# Reshaping a minibinder against a bacterial prolyl isomerase

An arginine on one strand of our target does double duty: its backbone pairs with a strand of the binder, while its side chain forms a salt bridge. The target is a bacterial peptidyl-prolyl cis-trans isomerase, and its partner is a 78-residue minibinder.

Here is the target: MAKERVVTIHYTLTDDAGAILDSSRGGEPLSYLEGAGNIIPGLESQLKTAQVGEKKIVKVPAKDAYGEKRDDLTVTVARTQFPADVDLKVGDRFRGGGGDHSPIFQVMEVKDGQVTLDGNHPLAGKDLSFDVEVSAVRDASEEELSHGHAHGPDGHHHH

And here is the starting binder: QNLLDYLKKLGFKLRKEKSKESYREERIGGYREYQKERLKFAEKMKEKLEKNGADDEEGRRFLKVVENMIEFFKERLQ

Structure prediction before any mutation:
Amino acid sequence: MAKERVVTIHYTLTDDAGAILDSSRGGEPLSYLEGAGNIIPGLESQLKTAQVGEKKIVKVPAKDAYGEKRDDLTVTVARTQFPADVDLKVGDRFRGGGGDHSPIFQVMEVKDGQVTLDGNHPLAGKDLSFDVEVSAVRDASEEELSHGHAHGPDGHHHH
Amino acid sequence: QNLLDYLKKLGFKLRKEKSKESYREERIGGYREYQKERLKFAEKMKEKLEKNGADDEEGRRFLKVVENMIEFFKERLQ
């Protein structure tokens, strides 16, 4: 039985207009355990046979990345539900308790006395382009397979 | 019936976060792990809404959005 791989990459993520949305370059690379869902499915599937040193552009449609935007994850409420002295602007975020893992509701529209809050992932509905360089490939350890994610030398457990 | 007060009761905080030069919170690593954590949080939100009596129309709409989020996260986790 072939062992699952841990793949380490550097990437630059852009949207279909070429705007950079995320990049590992200039910092820590991203390591992931194949088959564990550590990265979006559409990216993992296109890197399945990738080798160290390989560079490729991977295009991932929204459905295979963070999904299409769903209108049923939005809600429109009266502006009067917020204190008058709070300046609400498009792009403002409400983060739930529990730190970085909690959902975000983003203000998408403030118009005609109404505020629309969007609970979609920030990248939902976006077709994505990854400029990827594979920097390392190794067999996963038994501990990594048991835990379902890659273990770096020390950085992956902290962030 | 102030929605901001309602959100505060559910544990939300208003964060005027404009990530002009930082996108670390939007890095793509940890896809499945984050979906699991988001599912756990959404389930807690639903429990709090049900327990605290989201009886007005806006509270019920918000509960419905939370229920839809739970279904979405479950779908993404397969």

All the structures and binding effects we discuss are computed, and only experiments could confirm them. We compare each binder mutant with the baseline, the best design so far, and carry its substitutions forward only if it ranks better.

## Asn2→Tyr/Leu4→Asn

We begin where binder Asn2 grazes target Gln81 and Leu4 rests against target Phe82 and Pro83. The mutant ranks about the same. Tyr2 finds no steady partner and Asn4 only brushes Pro83, but binder Tyr6 now meets Gln81, perhaps compensating.

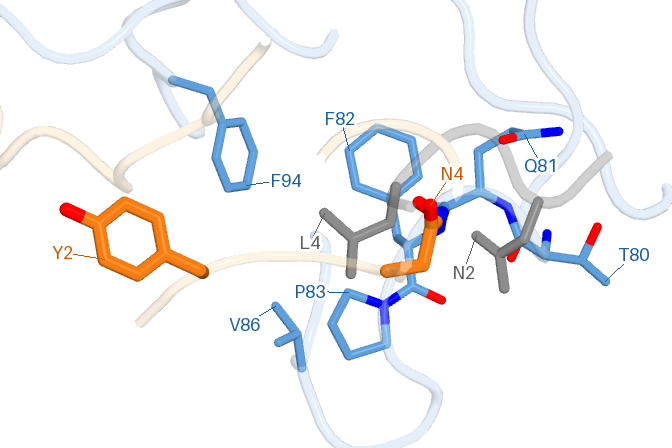
Asn2→Tyr/Leu4→Asn near target Gln81, Phe82 and Pro83, with old side chains gray, new ones orange and target residues blue. In every panel, a dashed line is a polar contact in that particular model; a bond that most other predictions lack is treated as absent in the text.

## Arg76→Met

Binder Arg76 hydrogen-bonds to the backbone of target Ala65. Computed binding is essentially unchanged. Methionine lies against target Tyr66, apparently an even trade of a polar contact for a nonpolar one.

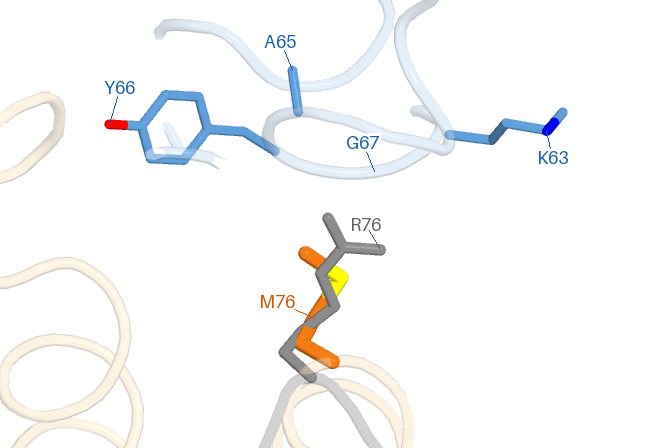
Arg76→Met beside target Ala65 and Tyr66.

## Glu58→Asn/Met69→Leu

On the binder's fourth helix, Glu58 contacts target Val77, Ala78 and Gln81, while Met69 touches target Leu73, Pro103 and Phe105. This pair ranks better and becomes the baseline. Asn58 keeps the hydrogen bond to Ala78's backbone but loses the one to Gln81; Leu69 retains Leu73 and Phe105. These contacts do not explain the gain.

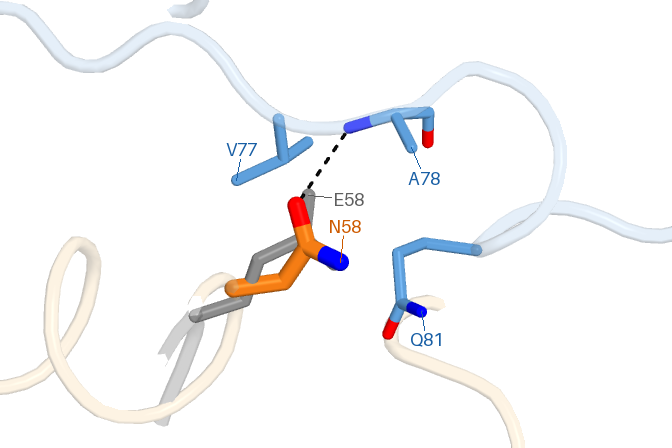
Glu58→Asn beside target Val77, Ala78 and Gln81.

## Arg32→His/Glu37→Thr

Binder Arg32 shares a backbone hydrogen bond with target Gly37, and Glu37 touches target His101. The calculation shows no real preference. Both contacts survive the substitutions, which probably explains why.

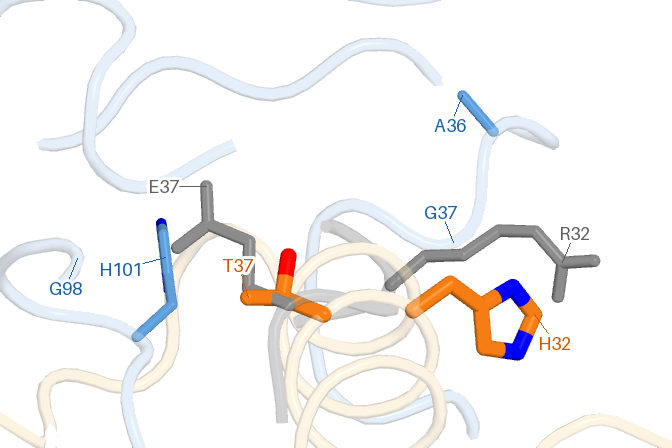
Arg32→His/Glu37→Thr near target Gly37 and His101.

## Lys13→Glu/Ser22→Ala

Binder Lys13 pairs backbones with target Arg95, while Ser22 hydrogen-bonds to target Arg93. The ranking hardly moves. Ala22 gives up its contact, but Glu13 preserves the strand pairing despite its reversed charge.

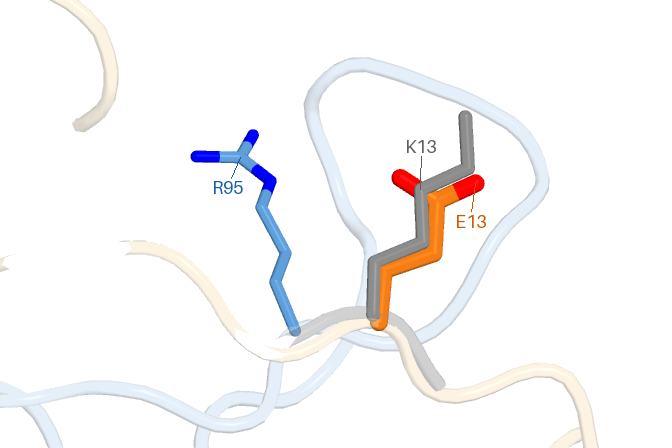
Lys13→Glu beside target Arg95.

## Glu37→Ala

Now binder Glu37, which leans on target His101, changes alone. Computed binding holds steady. Alanine makes no lasting contact, so this one seems dispensable, although a new salt bridge from binder Glu26 to target Arg95 may offset the loss.

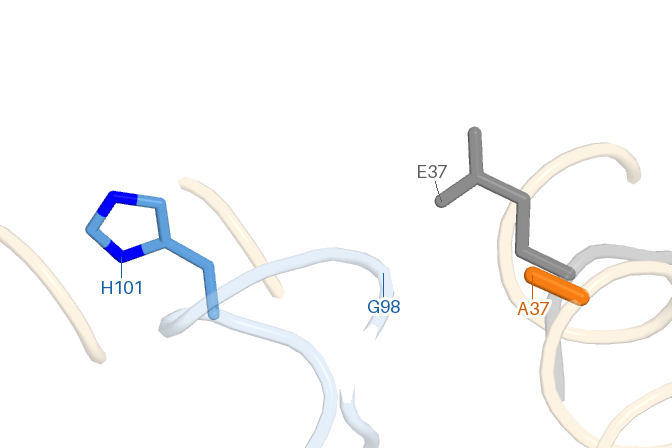
Glu37→Ala near target Gly98 and His101.

## Tyr23→Val/Arg38→Trp

Binder Tyr23 sits against target Leu21 and Leu123; Arg38 skims target His101, Pro103 and His121. The calculation disfavors this mutant. The binder shifts, with Val23 meeting target Arg93 and Trp38 reaching target Pro103, Phe105 and Gly119. Either the missing tyrosine or the added bulk could be responsible.

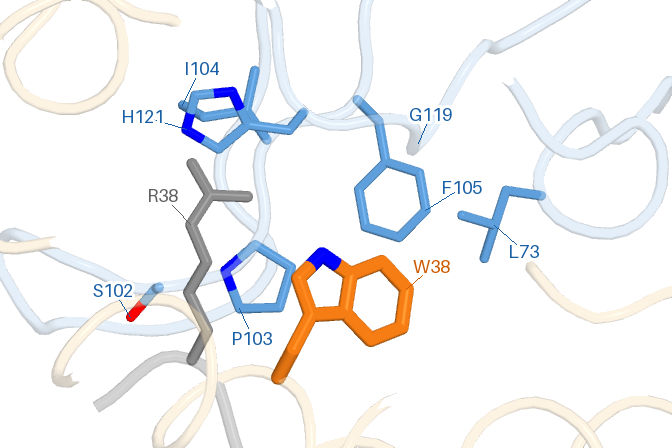
Arg38→Trp among target Pro103, Phe105 and Gly119.

## Asn2→Thr/Glu33→Arg

In this baseline, binder Asn2 touches target Gln81, Phe82 and Pro83, whereas Glu33 has no steady partner. Computed binding goes up, and we keep both substitutions. Thr2 retains only Gln81, while Arg33 lies against target His159 and hydrogen-bonds to its backbone. That reach may help, though His159 ends the chain and could be mobile.

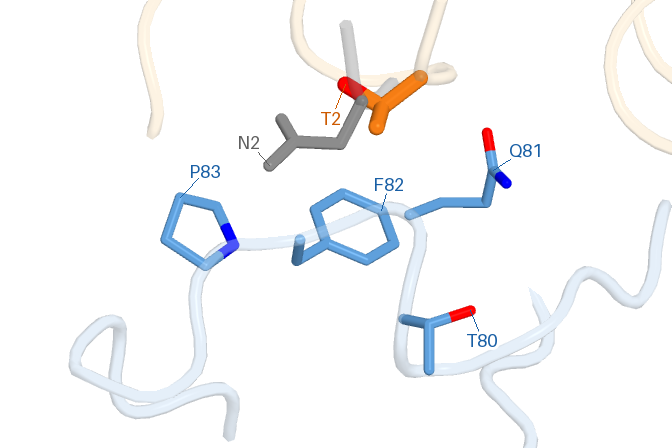
Asn2→Thr near target Gln81, Phe82 and Pro83.

## Glu21→Ile/Met45→Leu

Binder Glu21 makes no lasting contact; Met45 covers target Pro103 and Phe105. Together, the substitutions rank worse. Ile21 finds target Arg93 and Pro122, but Leu45 scarcely reaches Phe105, and binder Arg38 loses its hydrogen bond to target Ser102. Loosening around that target loop may outweigh the new contacts.

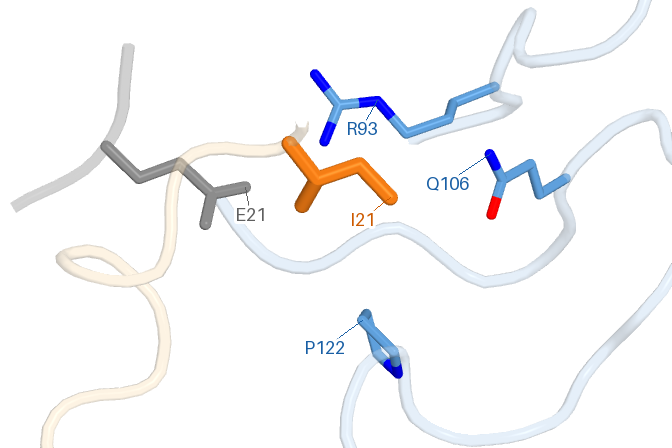
Glu21→Ile near target Arg93 and Pro122, with the old binder laid onto the new pose.

## Gly29→Leu

Gly29, in a binder loop, lightly touches target Leu30, Asn38 and Ile39. This substitution is expected to reduce affinity. Leucine settles against Leu30, yet contacts elsewhere disappear, including binder Tyr23 with target Leu21. The loop may need glycine's small size or backbone freedom.

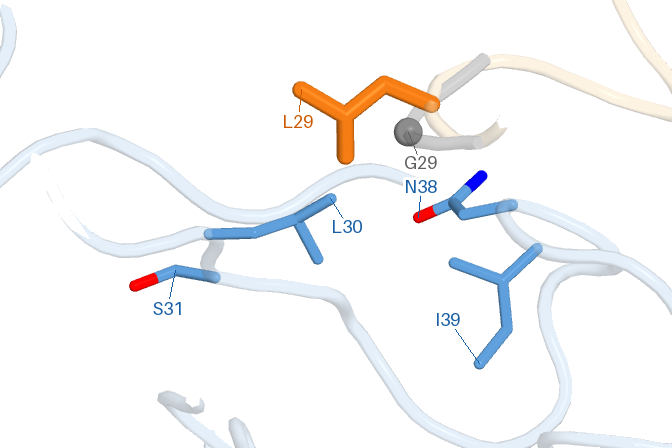
Gly29→Leu beside target Leu30, Asn38 and Ile39.

## Tyr23→Ile/Met45→Gln

Binder Tyr23 now contacts target Leu21 and Asp22, and Met45 meets target Pro103 and Phe105. The mutant ranks far worse. Ile23 only grazes its partners and Gln45 has no steady contact. Lost packing is a plausible cause, but this pair cannot tell us which position matters more.

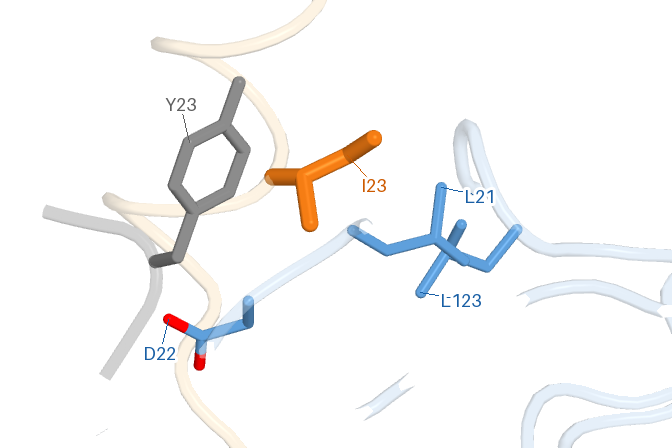
Tyr23→Ile near target Leu21, Asp22 and Leu123, with the old binder laid onto the new pose.

## Thr2→Ile/Lys13→Tyr

Binder Thr2 touches target Gln81, and Lys13 pairs with target Arg95. Here computed binding goes down. Tyr13 maintains the backbone pairing, but Ile2 disengages and binder Leu3 loses its hydrogen bond to Gln81. A loosened amino terminus could contribute.

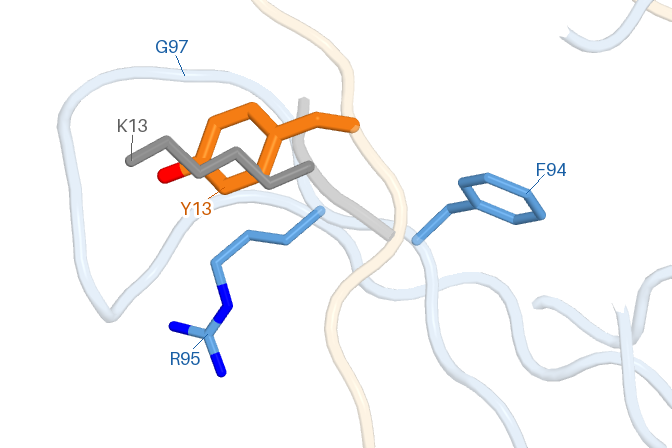
Lys13→Tyr beside target Phe94, Arg95 and Gly97.

## Lys16→Tyr/Asn58→Glu

Binder Lys16 forms a salt bridge with target Asp92 and hydrogen-bonds to target Asp87's backbone; Asn58 contacts target Val77, Ala78 and Gln81. The pair is disfavored by the calculation. Glu58 regains its bond to Gln81, while Tyr16 merely rests on Asp92. Removing a positive charge beside these aspartates may be costly, though the reversion at 58 could also matter.

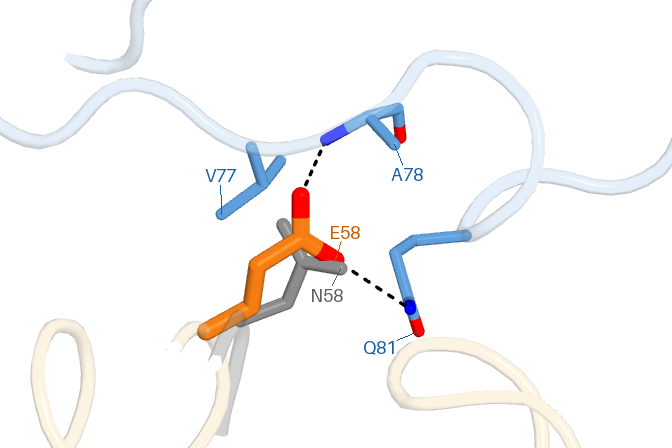
Asn58→Glu beside target Val77, Ala78 and Gln81.

## Tyr34→Glu/Arg76→Gln

Binder Tyr34 leans on target His101, and Arg76 hydrogen-bonds to the backbones of target Lys63 and Ala65. This mutant ranks worse. Glu34 still touches His101, while Gln76 hardly reaches Ala65. Since methionine is tolerated at 76, the cost may come from losing those bonds without replacement packing, or from losing the ring at 34.

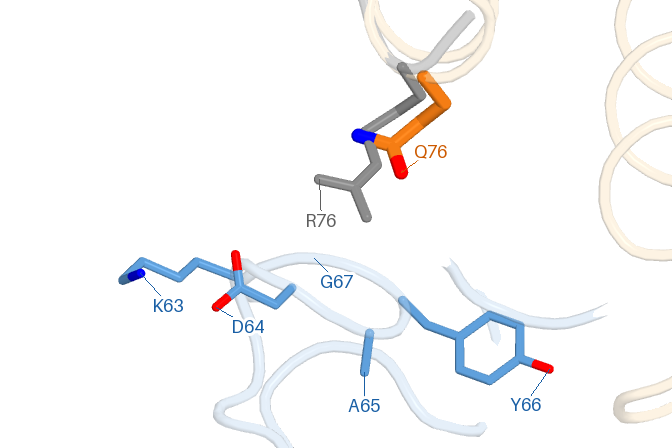
Arg76→Gln near target Lys63, Ala65 and Tyr66.

## Tyr23→Lys/Leu69→Trp

Binder Tyr23 lies against target Leu21 and Asp22; Leu69 nestles among target Leu73, Pro103 and Phe105. Computed binding drops sharply. Trp69 keeps its partners and adds target Gly119, but Lys23 loses contact, as do the backbone bonds from binder Leu3 and Leu4 to target Gln81. Every mutant lacking Tyr23 has ranked worse, suggesting its ring matters, although each carries another substitution.

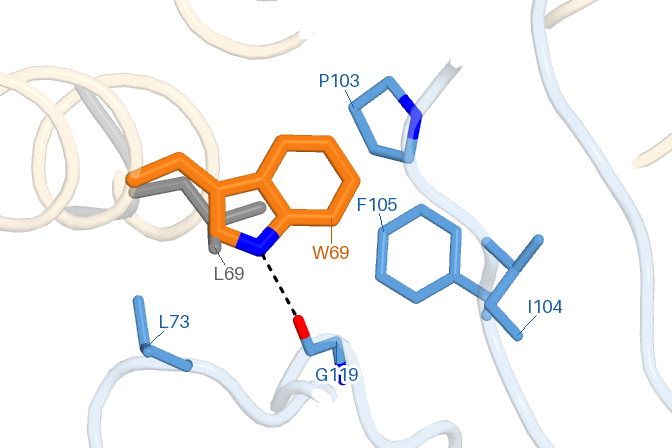
Leu69→Trp among target Leu73, Pro103, Phe105 and Gly119.

## Arg33→Leu

Binder Arg33 reaches target His159. Replacing it is expected to reduce affinity. Leucine finds no steady partner, and because it is the only change, we have better grounds to infer that arginine's length and hydrogen bonding help here.

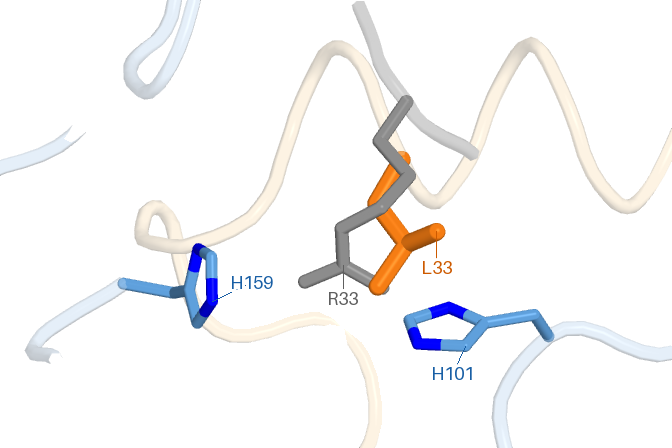
Arg33→Leu with target His101 and His159.

## Lys13→Arg/Asn68→Leu

Binder Lys13 pairs with target Arg95, while Asn68 hydrogen-bonds to the backbone of target Asp72. The calculation disfavors the combination. Arg13 preserves the pairing; Leu68 still touches Asp72, but its side chain cannot hydrogen-bond. That loss is one plausible explanation.

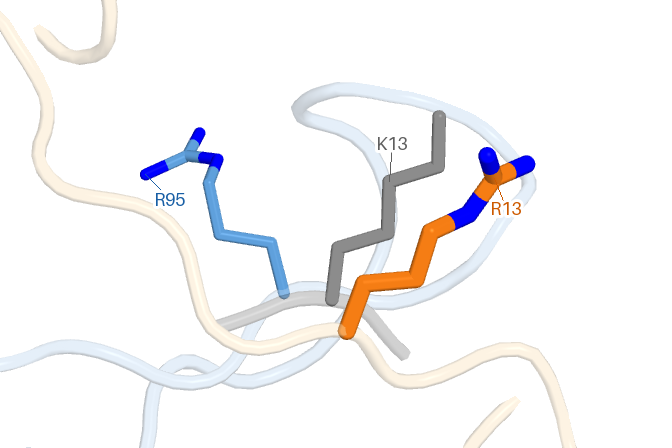
Lys13→Arg beside target Arg95.

## Met45→Ser

Binder Met45, over target Pro103 and Phe105, now changes alone. The mutant ranks about level with the baseline. Serine makes no steady contact, while binder Leu3 picks up target Leu117. Methionine therefore looks dispensable, which shifts suspicion in the earlier pairs toward Glu21→Ile and Tyr23→Ile.

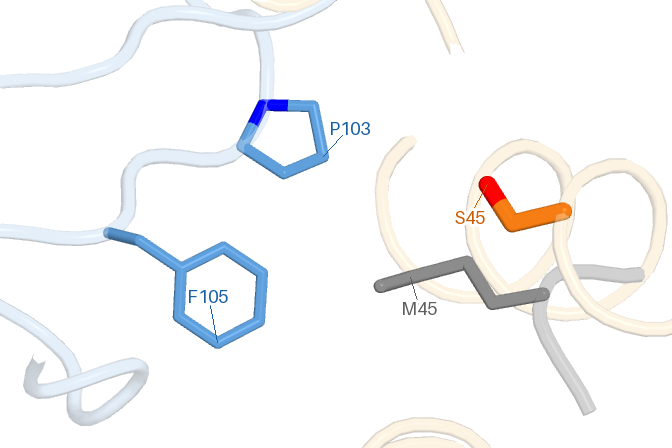
Met45→Ser near target Pro103 and Phe105.

## Leu4→Phe

Binder Leu4 touches target Phe82 and Pro83 and shares a backbone hydrogen bond with target Gln81. The substitution is favored by the calculation and joins the baseline. Phe4 keeps those contacts and extends to target Val86 and Phe94, so the larger ring probably fills this hydrophobic patch more completely.

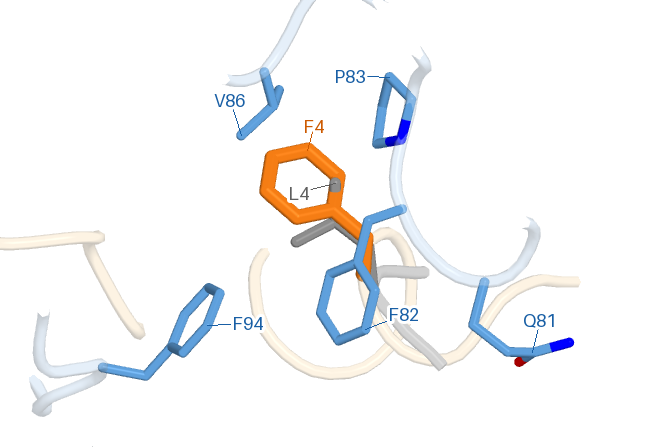
Leu4→Phe among target Phe82, Pro83, Val86 and Phe94.

## What this target wants from a binder

Our best design carries Asn2→Thr/Leu4→Phe/Glu33→Arg/Glu58→Asn/Met69→Leu. It ranks far better than the start, and its interface is predicted with confidence.

Its sequence is: QTLFDYLKKLGFKLRKEKSKESYREERIGGYRRYQKERLKFAEKMKEKLEKNGADDENGRRFLKVVENLIEFFKERLQ

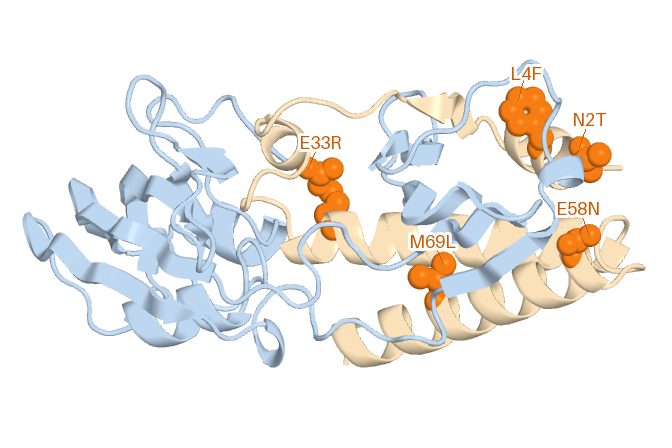
The final complex, with the target pale blue, the binder pale orange and side chains that differ from the start as orange spheres.

The predictions favor nonpolar side chains arranged around backbone pairing. Binder Lys13 and Arg15 pair with target Arg95 and Arg93, and binder residues 30 to 32 with target Gly37 and Asn38. Binder Phe12, Ile28 and Tyr31 meet target Phe94, Tyr11 and Tyr66 respectively, though no mutant tests them.

The clearest gain comes from phenylalanine at binder position 4. Single substitutions also support glycine at 29 and arginine at 33 over leucine, although the His159 contact is not evident in the final model. Paired substitutions more tentatively favor Tyr23's ring, Lys16's positive charge beside the target's aspartates, leucine at 69, and compact polar side chains at 2, 58 and 68. Positions 37 and 45 tolerate small residues.

The predictions argue against bulk at 29 and, less certainly, against tryptophan at 38 or 69, replacing Tyr23, or removing the polar bonds at 16 and 68. They appear to favor added contact when the rest of the interface stays in place.